# Engineering a nanobody against HlyU

The target was the transcriptional activator HlyU from a Phyllobacteriaceae bacterium.

Target sequence: MSFLKKLFGLGGAAAPADEPAAETRDYKGYVIAAAPLREGAQWRLAGSVSRETDKGRQEHRFIRADVFADRADAIRFAFMKGERLVDELGENVFL

Starting nanobody, numbered sequentially along the chain: QVQLVESGGGLVQAGGSLRLSCAASGRTLINYIVGWFRQAPGKERDIVAAIFAGDGSTYYADSVKGRFTISRDNAKNTVYLQMNSLKPEDTAVYYCNAAPATVYNGKNYNSWGQGTQVTVSS

Here is the predicted structure of the unmutated complex.
Amino acid sequence: MSFLKKLFGLGGAAAPADEPAAETRDYKGYVIAAAPLREGAQWRLAGSVSRETDKGRQEHRFIRADVFADRADAIRFAFMKGERLVDELGENVFL
Amino acid sequence: QVQLVESGGGLVQAGGSLRLSCAASGRTLINYIVGWFRQAPGKERDIVAAIFAGDGSTYYADSVKGRFTISRDNAKNTVYLQMNSLKPEDTAVYYCNAAPATVYNGKNYNSWGQGTQVTVSS
């Protein structure tokens, strides 16, 4: 829930207090972040793909319908989703 | 940049139905995540439902699951909230918010509508 509120501009302060910091991975010049959303006893697949350019930082945020009981699984699949977006779209992921 | 106008609110008896509309102009909503929120008197603005860019997956607050349905019509650039089996506790001003799926330099250019009043009487 907190990710949704932050996404819509209702989120709290700079520090994310309700879960561990998002995990990141460098992939083909992009940064993929895994940021699963807690929904009751489950974790929804969510994260981002970002890239620094000379004109600034671009970030595409994704949320999927997939939910997992184990947060580690949600993280693993968030990385897989981000890597697939990079492989299929490259910089078009930011369109 | 995107302007949102909510409509469809009104006075309805408990058990009734309403359909809210969030019509967008300026930008197409295809790459936006759109949420419906509500604010009852003396309470904070809380999320009711959301529809995501990409696969169009949806989220519902527990208090509305099974009663409310969010949907998107890209041809009309409009997001709907179908509200069935309405209860007095659903009384609130309902707002929509559109947040882009892609942001630049961390700037979130999400937009709020002005709200539409829903009043559910016994």

All structures and binding effects described here were predicted by computation, and none was measured.

## The CDR loops and the target's Leu4–Phe8 region

The first mutant combined Asn31Ser in CDR1 with Ala99Pro and Asn110Thr in CDR3, and it ranked far lower than the starting design. Binder Ala99 and Asn110 had rested against target Phe8, with Asn110 also hydrogen-bonding to its backbone, while Asn31 only grazed target Leu95. The mutant could not be placed reliably on the target, and no single mutation can be blamed.

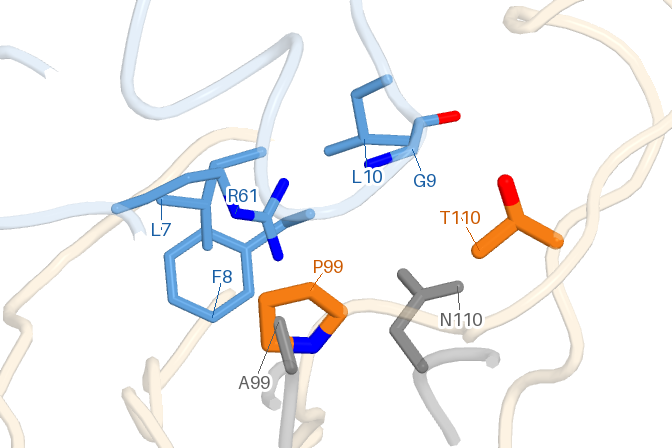
Ala99Pro and Asn110Thr, overlaid on the earlier pose near target Leu7 and Phe8, with old side chains gray, new ones orange and target residues blue. Here and below, any dashes link polar atoms that lie close in one sampled model; the text follows the consensus of the predictions, so the two can differ.

Asp55Pro and Tyr59Leu, both in CDR2, were together predicted to weaken binding. Binder Asp55 had formed a salt bridge with target Arg64, and Tyr59 had lain against target Met1, Leu4 and Glu39. Proline cannot supply that charge and leucine offers less surface, but the modelled complex was too uncertain to confirm either explanation.

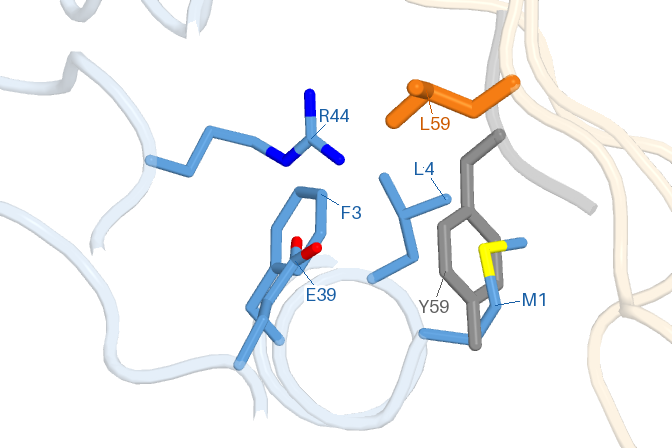
Tyr59Leu beside target Met1, Leu4 and Glu39.

With Ile33His in CDR1 and Asn105His in CDR3, predicted affinity increased. Like isoleucine, binder His33 touched target Leu7 and Phe8, but it also reached Ile63 and hydrogen-bonded to the backbone of Arg61. Its polar ring plausibly suits a site where hydrophobic side chains adjoin exposed backbone. Binder His105 kept only the backbone pairing with target Arg57, and contacts elsewhere were both gained and lost. Both mutations were carried forward.

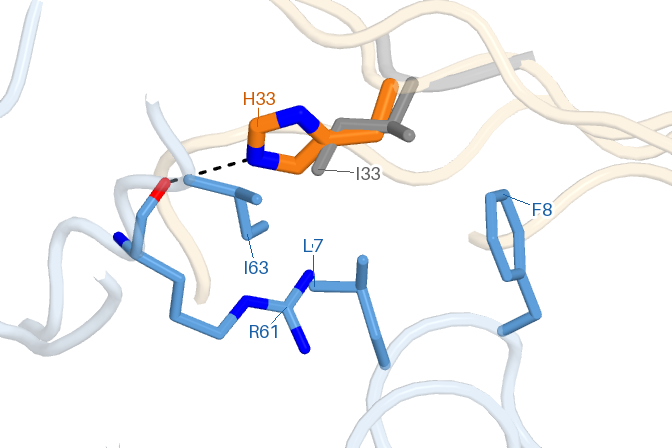
Ile33His among target Leu7, Phe8, Arg61 and Ile63.

## CDR2 around target Ile63 and Arg64

Phe52Gly was predicted to bind worse than the best design so far. The binder's phenylalanine had spanned target Leu4 and Ile63, whereas glycine made no lasting contact. The ring probably helped by burying hydrophobic surface between the target's helix and strand.

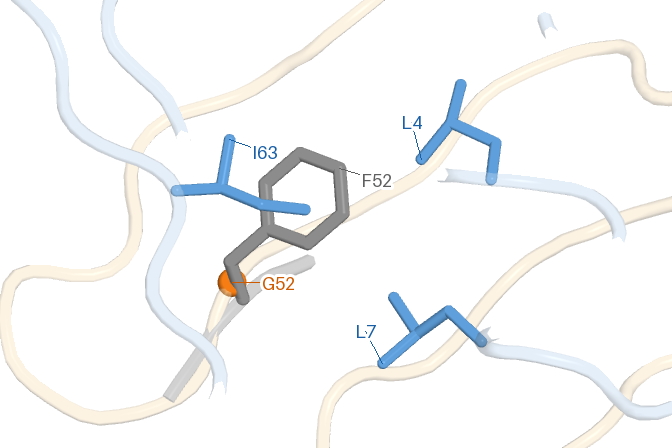
Phe52Gly near target Leu4, Leu7 and Ile63.

Thr58Ile left predicted binding essentially unchanged and was not kept. This binder position hydrogen-bonded to target Arg44 through its backbone both before and after, which may explain why the side chain mattered little.

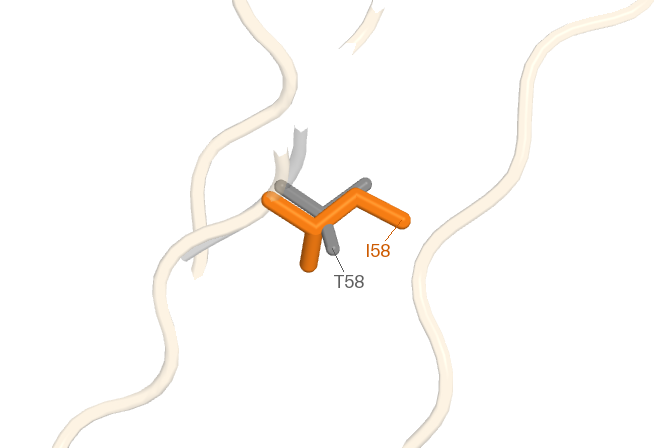
Thr58Ile, with no target residue near enough to be drawn.

The Asp55Tyr mutant ranked lower. Binder Asp55 had formed a salt bridge with target Arg64 and a hydrogen bond to the backbone of Ala65, while tyrosine merely brushed Arg64. A small acidic group seemed to suit this spot, even with the negative charge of target Asp66 close by.

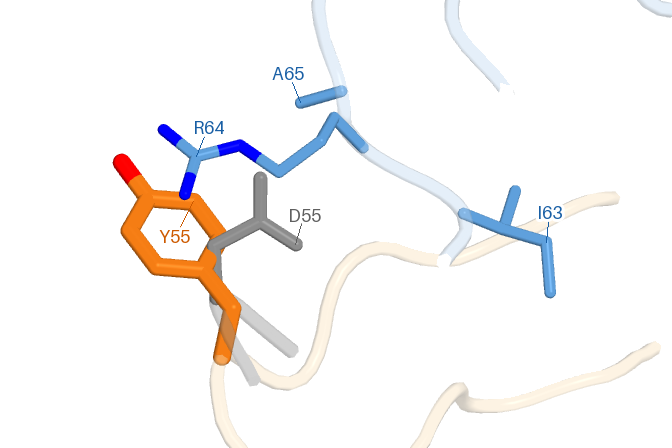
Asp55Tyr beside target Ile63, Arg64 and Ala65.

## The target's Arg57–Arg61 strand and the surface near Leu4

In CDR3, Thr102Gly was predicted to impair binding. The threonine had hydrogen-bonded to target His60 and leaned on Phe94, roles that suit a side chain bearing both a hydroxyl and a methyl group. Glycine, which has neither, retained only glancing contacts.

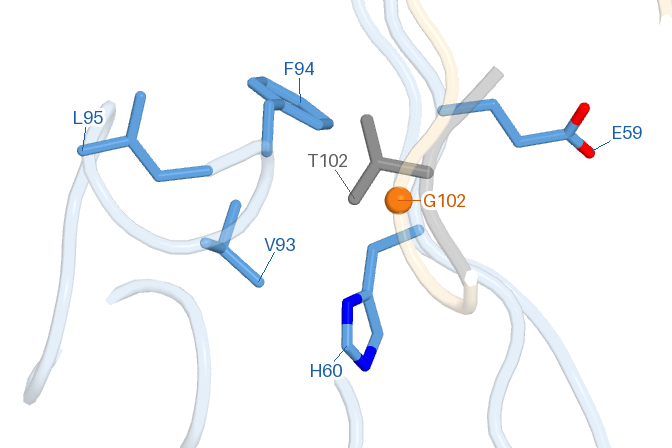
Thr102Gly near target Glu59, His60 and Phe94.

His33Trp, in CDR1, sharply decreased predicted affinity. Histidine had fitted among target Leu7, Phe8 and Ile63 while bonding to the Arg61 backbone. The larger indole may have been too bulky for that space, although no dependable model of the mutant complex emerged.

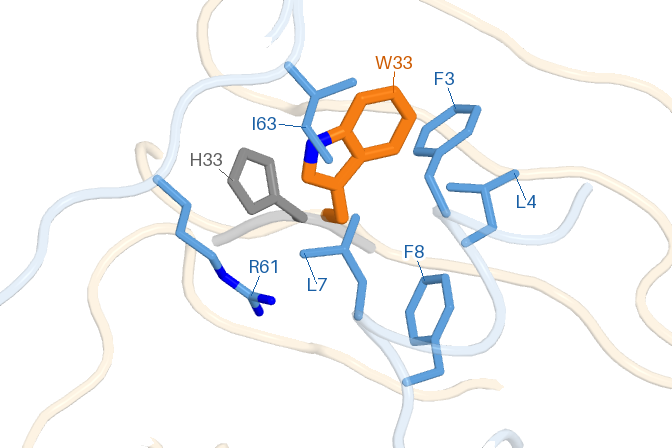
His33Trp among target Leu7, Phe8, Arg61 and Ile63.

Shortening a CDR2 side chain with Tyr59Ala was predicted to weaken binding. Tyrosine had covered target Met1, Leu4 and Glu39, but alanine scarcely reached Glu39 and Arg44. The loss of the broad aromatic surface was the likely cost.

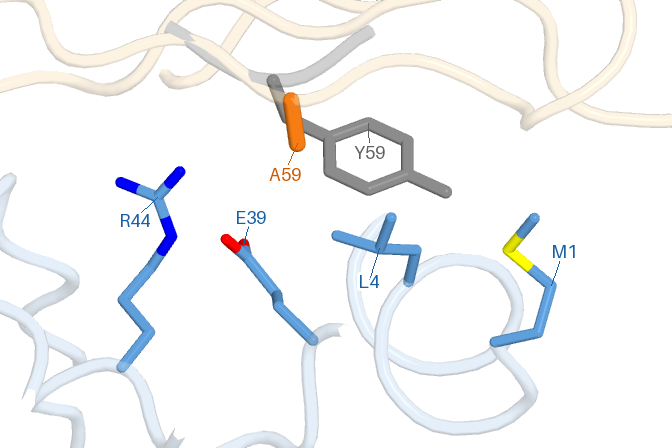
Tyr59Ala near target Met1, Leu4, Glu39 and Arg44.

His105Gly ranked about level with the best design so far, and histidine was retained. The backbone hydrogen bond from this CDR3 position to target Arg57 survived without any side chain. By inference, the earlier gain from the two histidines owed more to binder His33.

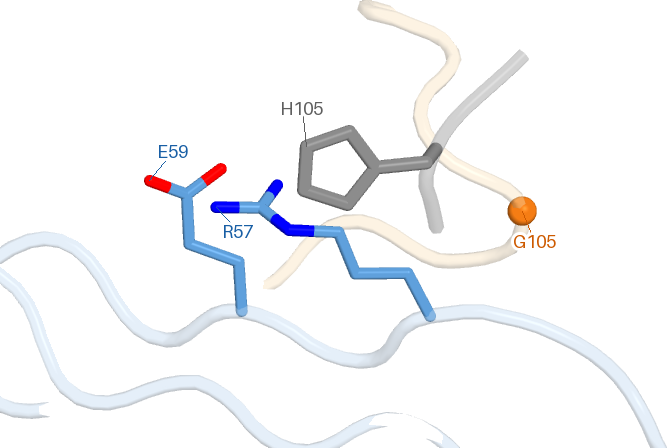
His105Gly alongside target Arg57 and Glu59.

Thr102His was predicted to bind worse. The binder's new histidine still touched target Phe94 and bonded to its backbone, but the hydrogen bond to target His60 disappeared. Glycine had lost the same bond, suggesting that it accounted for part of threonine's advantage.

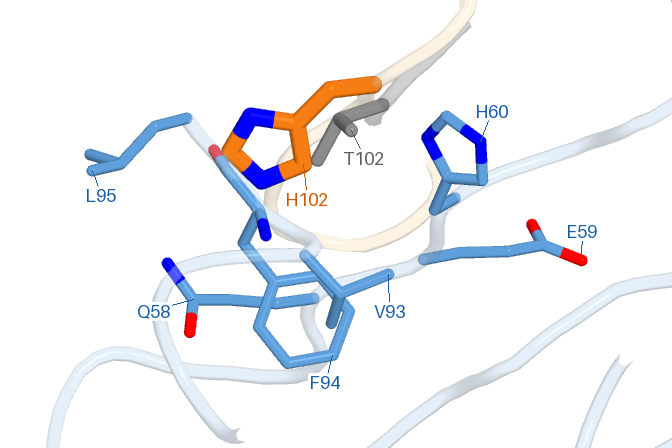
Thr102His near target His60 and Phe94.

Pairing His33Asn with Tyr59Arg decreased predicted affinity. Binder Asn33 stayed against target Leu7 and Phe8 but lost Ile63 and the bond to the Arg61 backbone. Binder Arg59 gained a salt bridge with target Glu39 and a bond to the Arg38 backbone, yet also lay near the positive Arg44. Either mutation could have been responsible, and the new salt bridge was not enough to compensate.

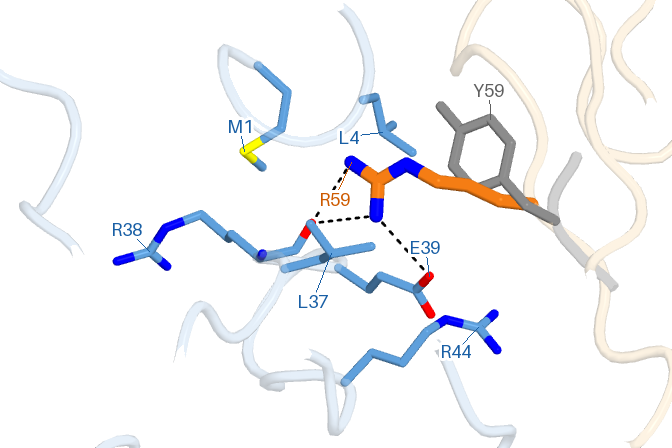
Tyr59Arg among target Leu4, Arg38, Glu39 and Arg44.

## CDR2 and CDR3 across the target's helix and strands

A mutant carrying Thr58Arg in CDR2 with Tyr104Phe and Asn110Pro in CDR3 was predicted to improve binding. Binder Arg58 preserved the backbone bond to target Arg44, and Phe104 remained against target Gln58. Binder Pro110 still touched target Phe8 but gave up asparagine's bonds to the Leu7 and Phe8 backbone. Elsewhere, binder His105 gained hydrogen bonds to target Arg57 and Glu59, and binder Lys107 gained one to the backbone of target Lys55. Proline may have steadied the loop in a favorable shape, but no mutation was tested alone. All three were carried forward.

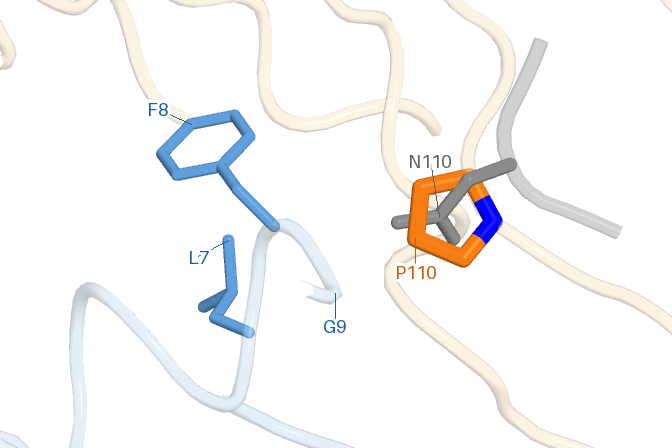
Asn110Pro beside target Leu7, Phe8 and Gly9.

Ser57Met together with Phe104Ile ranked far lower than the best design so far. In CDR2, methionine spread over target Arg44 and Ile63 through Ala65, but the hydrogen bonds from binder positions 57 and 58 to Arg44 vanished. In CDR3, isoleucine lost the contact with target Gln58 and hardly met Arg57. Either loss may have outweighed the added surface.

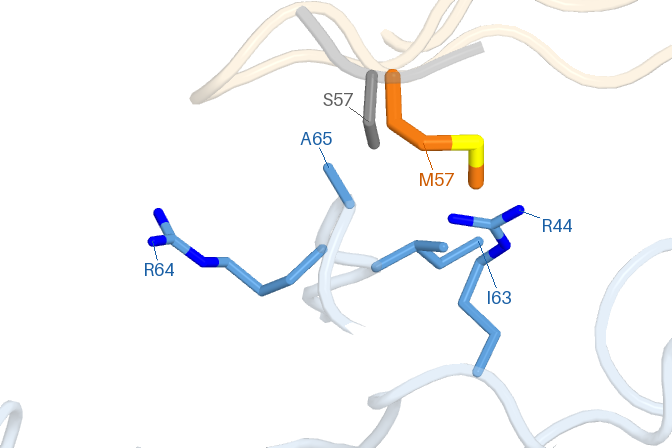
Ser57Met near target Arg44, Ile63, Arg64 and Ala65.

The combination of Ala50Met and Ser57Asp in CDR2 with Val103Arg in CDR3 was predicted to impair binding. Binder Met50 reached target Leu4 as well as Phe8. Binder Asp57 bonded to the backbone of target Ala65, but lost serine's bond to Arg44 and approached the negative Asp66. Binder Arg103 kept its backbone pairing with target Glu59 and added a salt bridge to it, while sitting close to the positive Arg61. Repulsion may have offset the gains, though the three effects could not be separated.

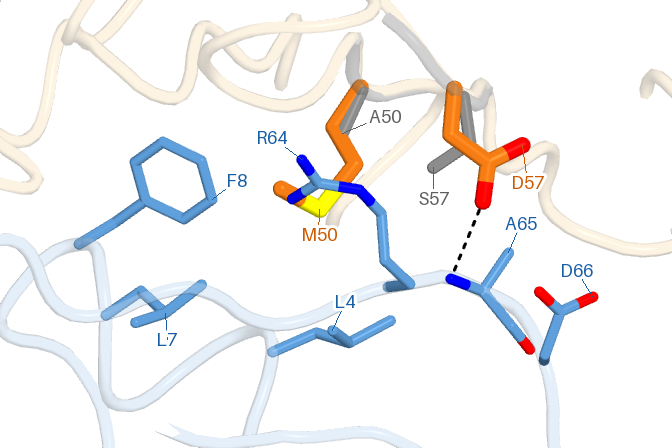
Ser57Asp and Ala50Met near target Leu4, Phe8, Arg64 and Asp66, with the old binder overlaid on the new pose.

Phe52Trp, in CDR2, was predicted to strengthen binding and was kept. Tryptophan held on to target Leu4 and Ile63 and extended to Phe8, while binder Asp55 regained its salt bridge with target Arg64. Binder His33 and Ala50 lost contact with target Phe8, as did Tyr59 with target Met1. Taken with the glycine mutant, this suggested a hydrophobic hollow that a larger ring filled more completely.

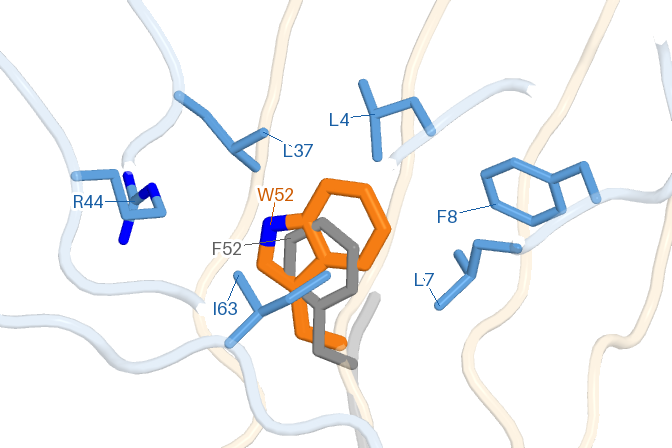
Phe52Trp among target Leu4, Phe8 and Ile63.

At the base of CDR3, Asn97Tyr greatly decreased predicted affinity. The asparagine had nestled against target Phe8 and hydrogen-bonded to its backbone. Tyrosine probably crowded this site, but the mutant's placement was too uncertain to show how.

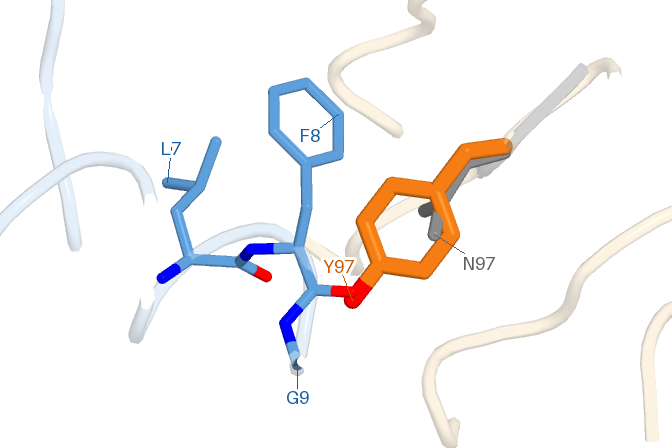
Asn97Tyr, overlaid on the earlier pose beside target Leu7, Phe8 and Gly9.

## The interface as a whole

The best design overall carried Ile33His, Phe52Trp, Thr58Arg, Tyr104Phe, Asn105His and Asn110Pro. It ranked far higher than the starting nanobody, and its interface was modelled with confidence.

Final sequence: QVQLVESGGGLVQAGGSLRLSCAASGRTLINYHVGWFRQAPGKERDIVAAIWAGDGSRYYADSVKGRFTISRDNAKNTVYLQMNSLKPEDTAVYYCNAAPATVFHGKNYPSWGQGTQVTVSS

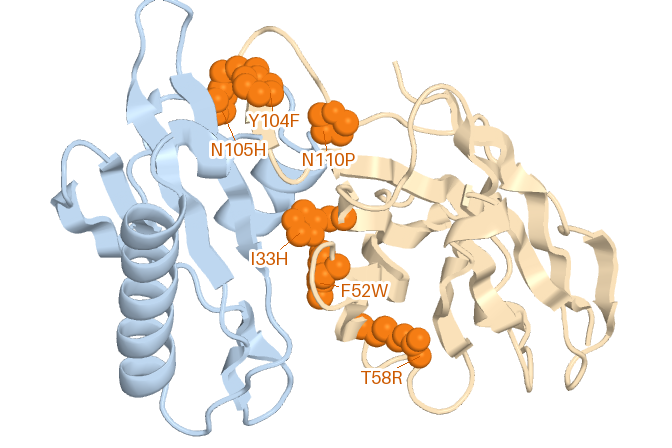
The final complex, with the target pale blue, the binder pale orange and side chains that differ from the start as orange spheres.

The predictions favored a binder that covered target Leu4, Leu7, Phe8 and Ile63 with closely fitted side chains: a large aromatic at position 52, histidine at 33 and a compact hydrogen-bonding asparagine at 97. Binder Ala99 and Pro110, with framework Phe37 and Trp112, extended this cover as far as target Leu10. Around it, the preferred CDR2 had aspartate at 55 for target Arg64, tyrosine at 59 against target Glu39 and, less certainly, serine at 57 for target Arg44.

Along the target's Arg57–Arg61 strand, the favored CDR3 paired through its backbone at positions 101, 103 and 105, with threonine at 102 for target His60 and probably an aromatic ring at 104. Binder positions 58 and 105, which bonded through their backbones, tolerated the substitutions tried. The predictions argued against bulky rings at 33 and 97, stripping the side chains from 52, 59 or 102, and removing the charge at 55. More tentatively, they disfavored new charges placed beside like charges on the target.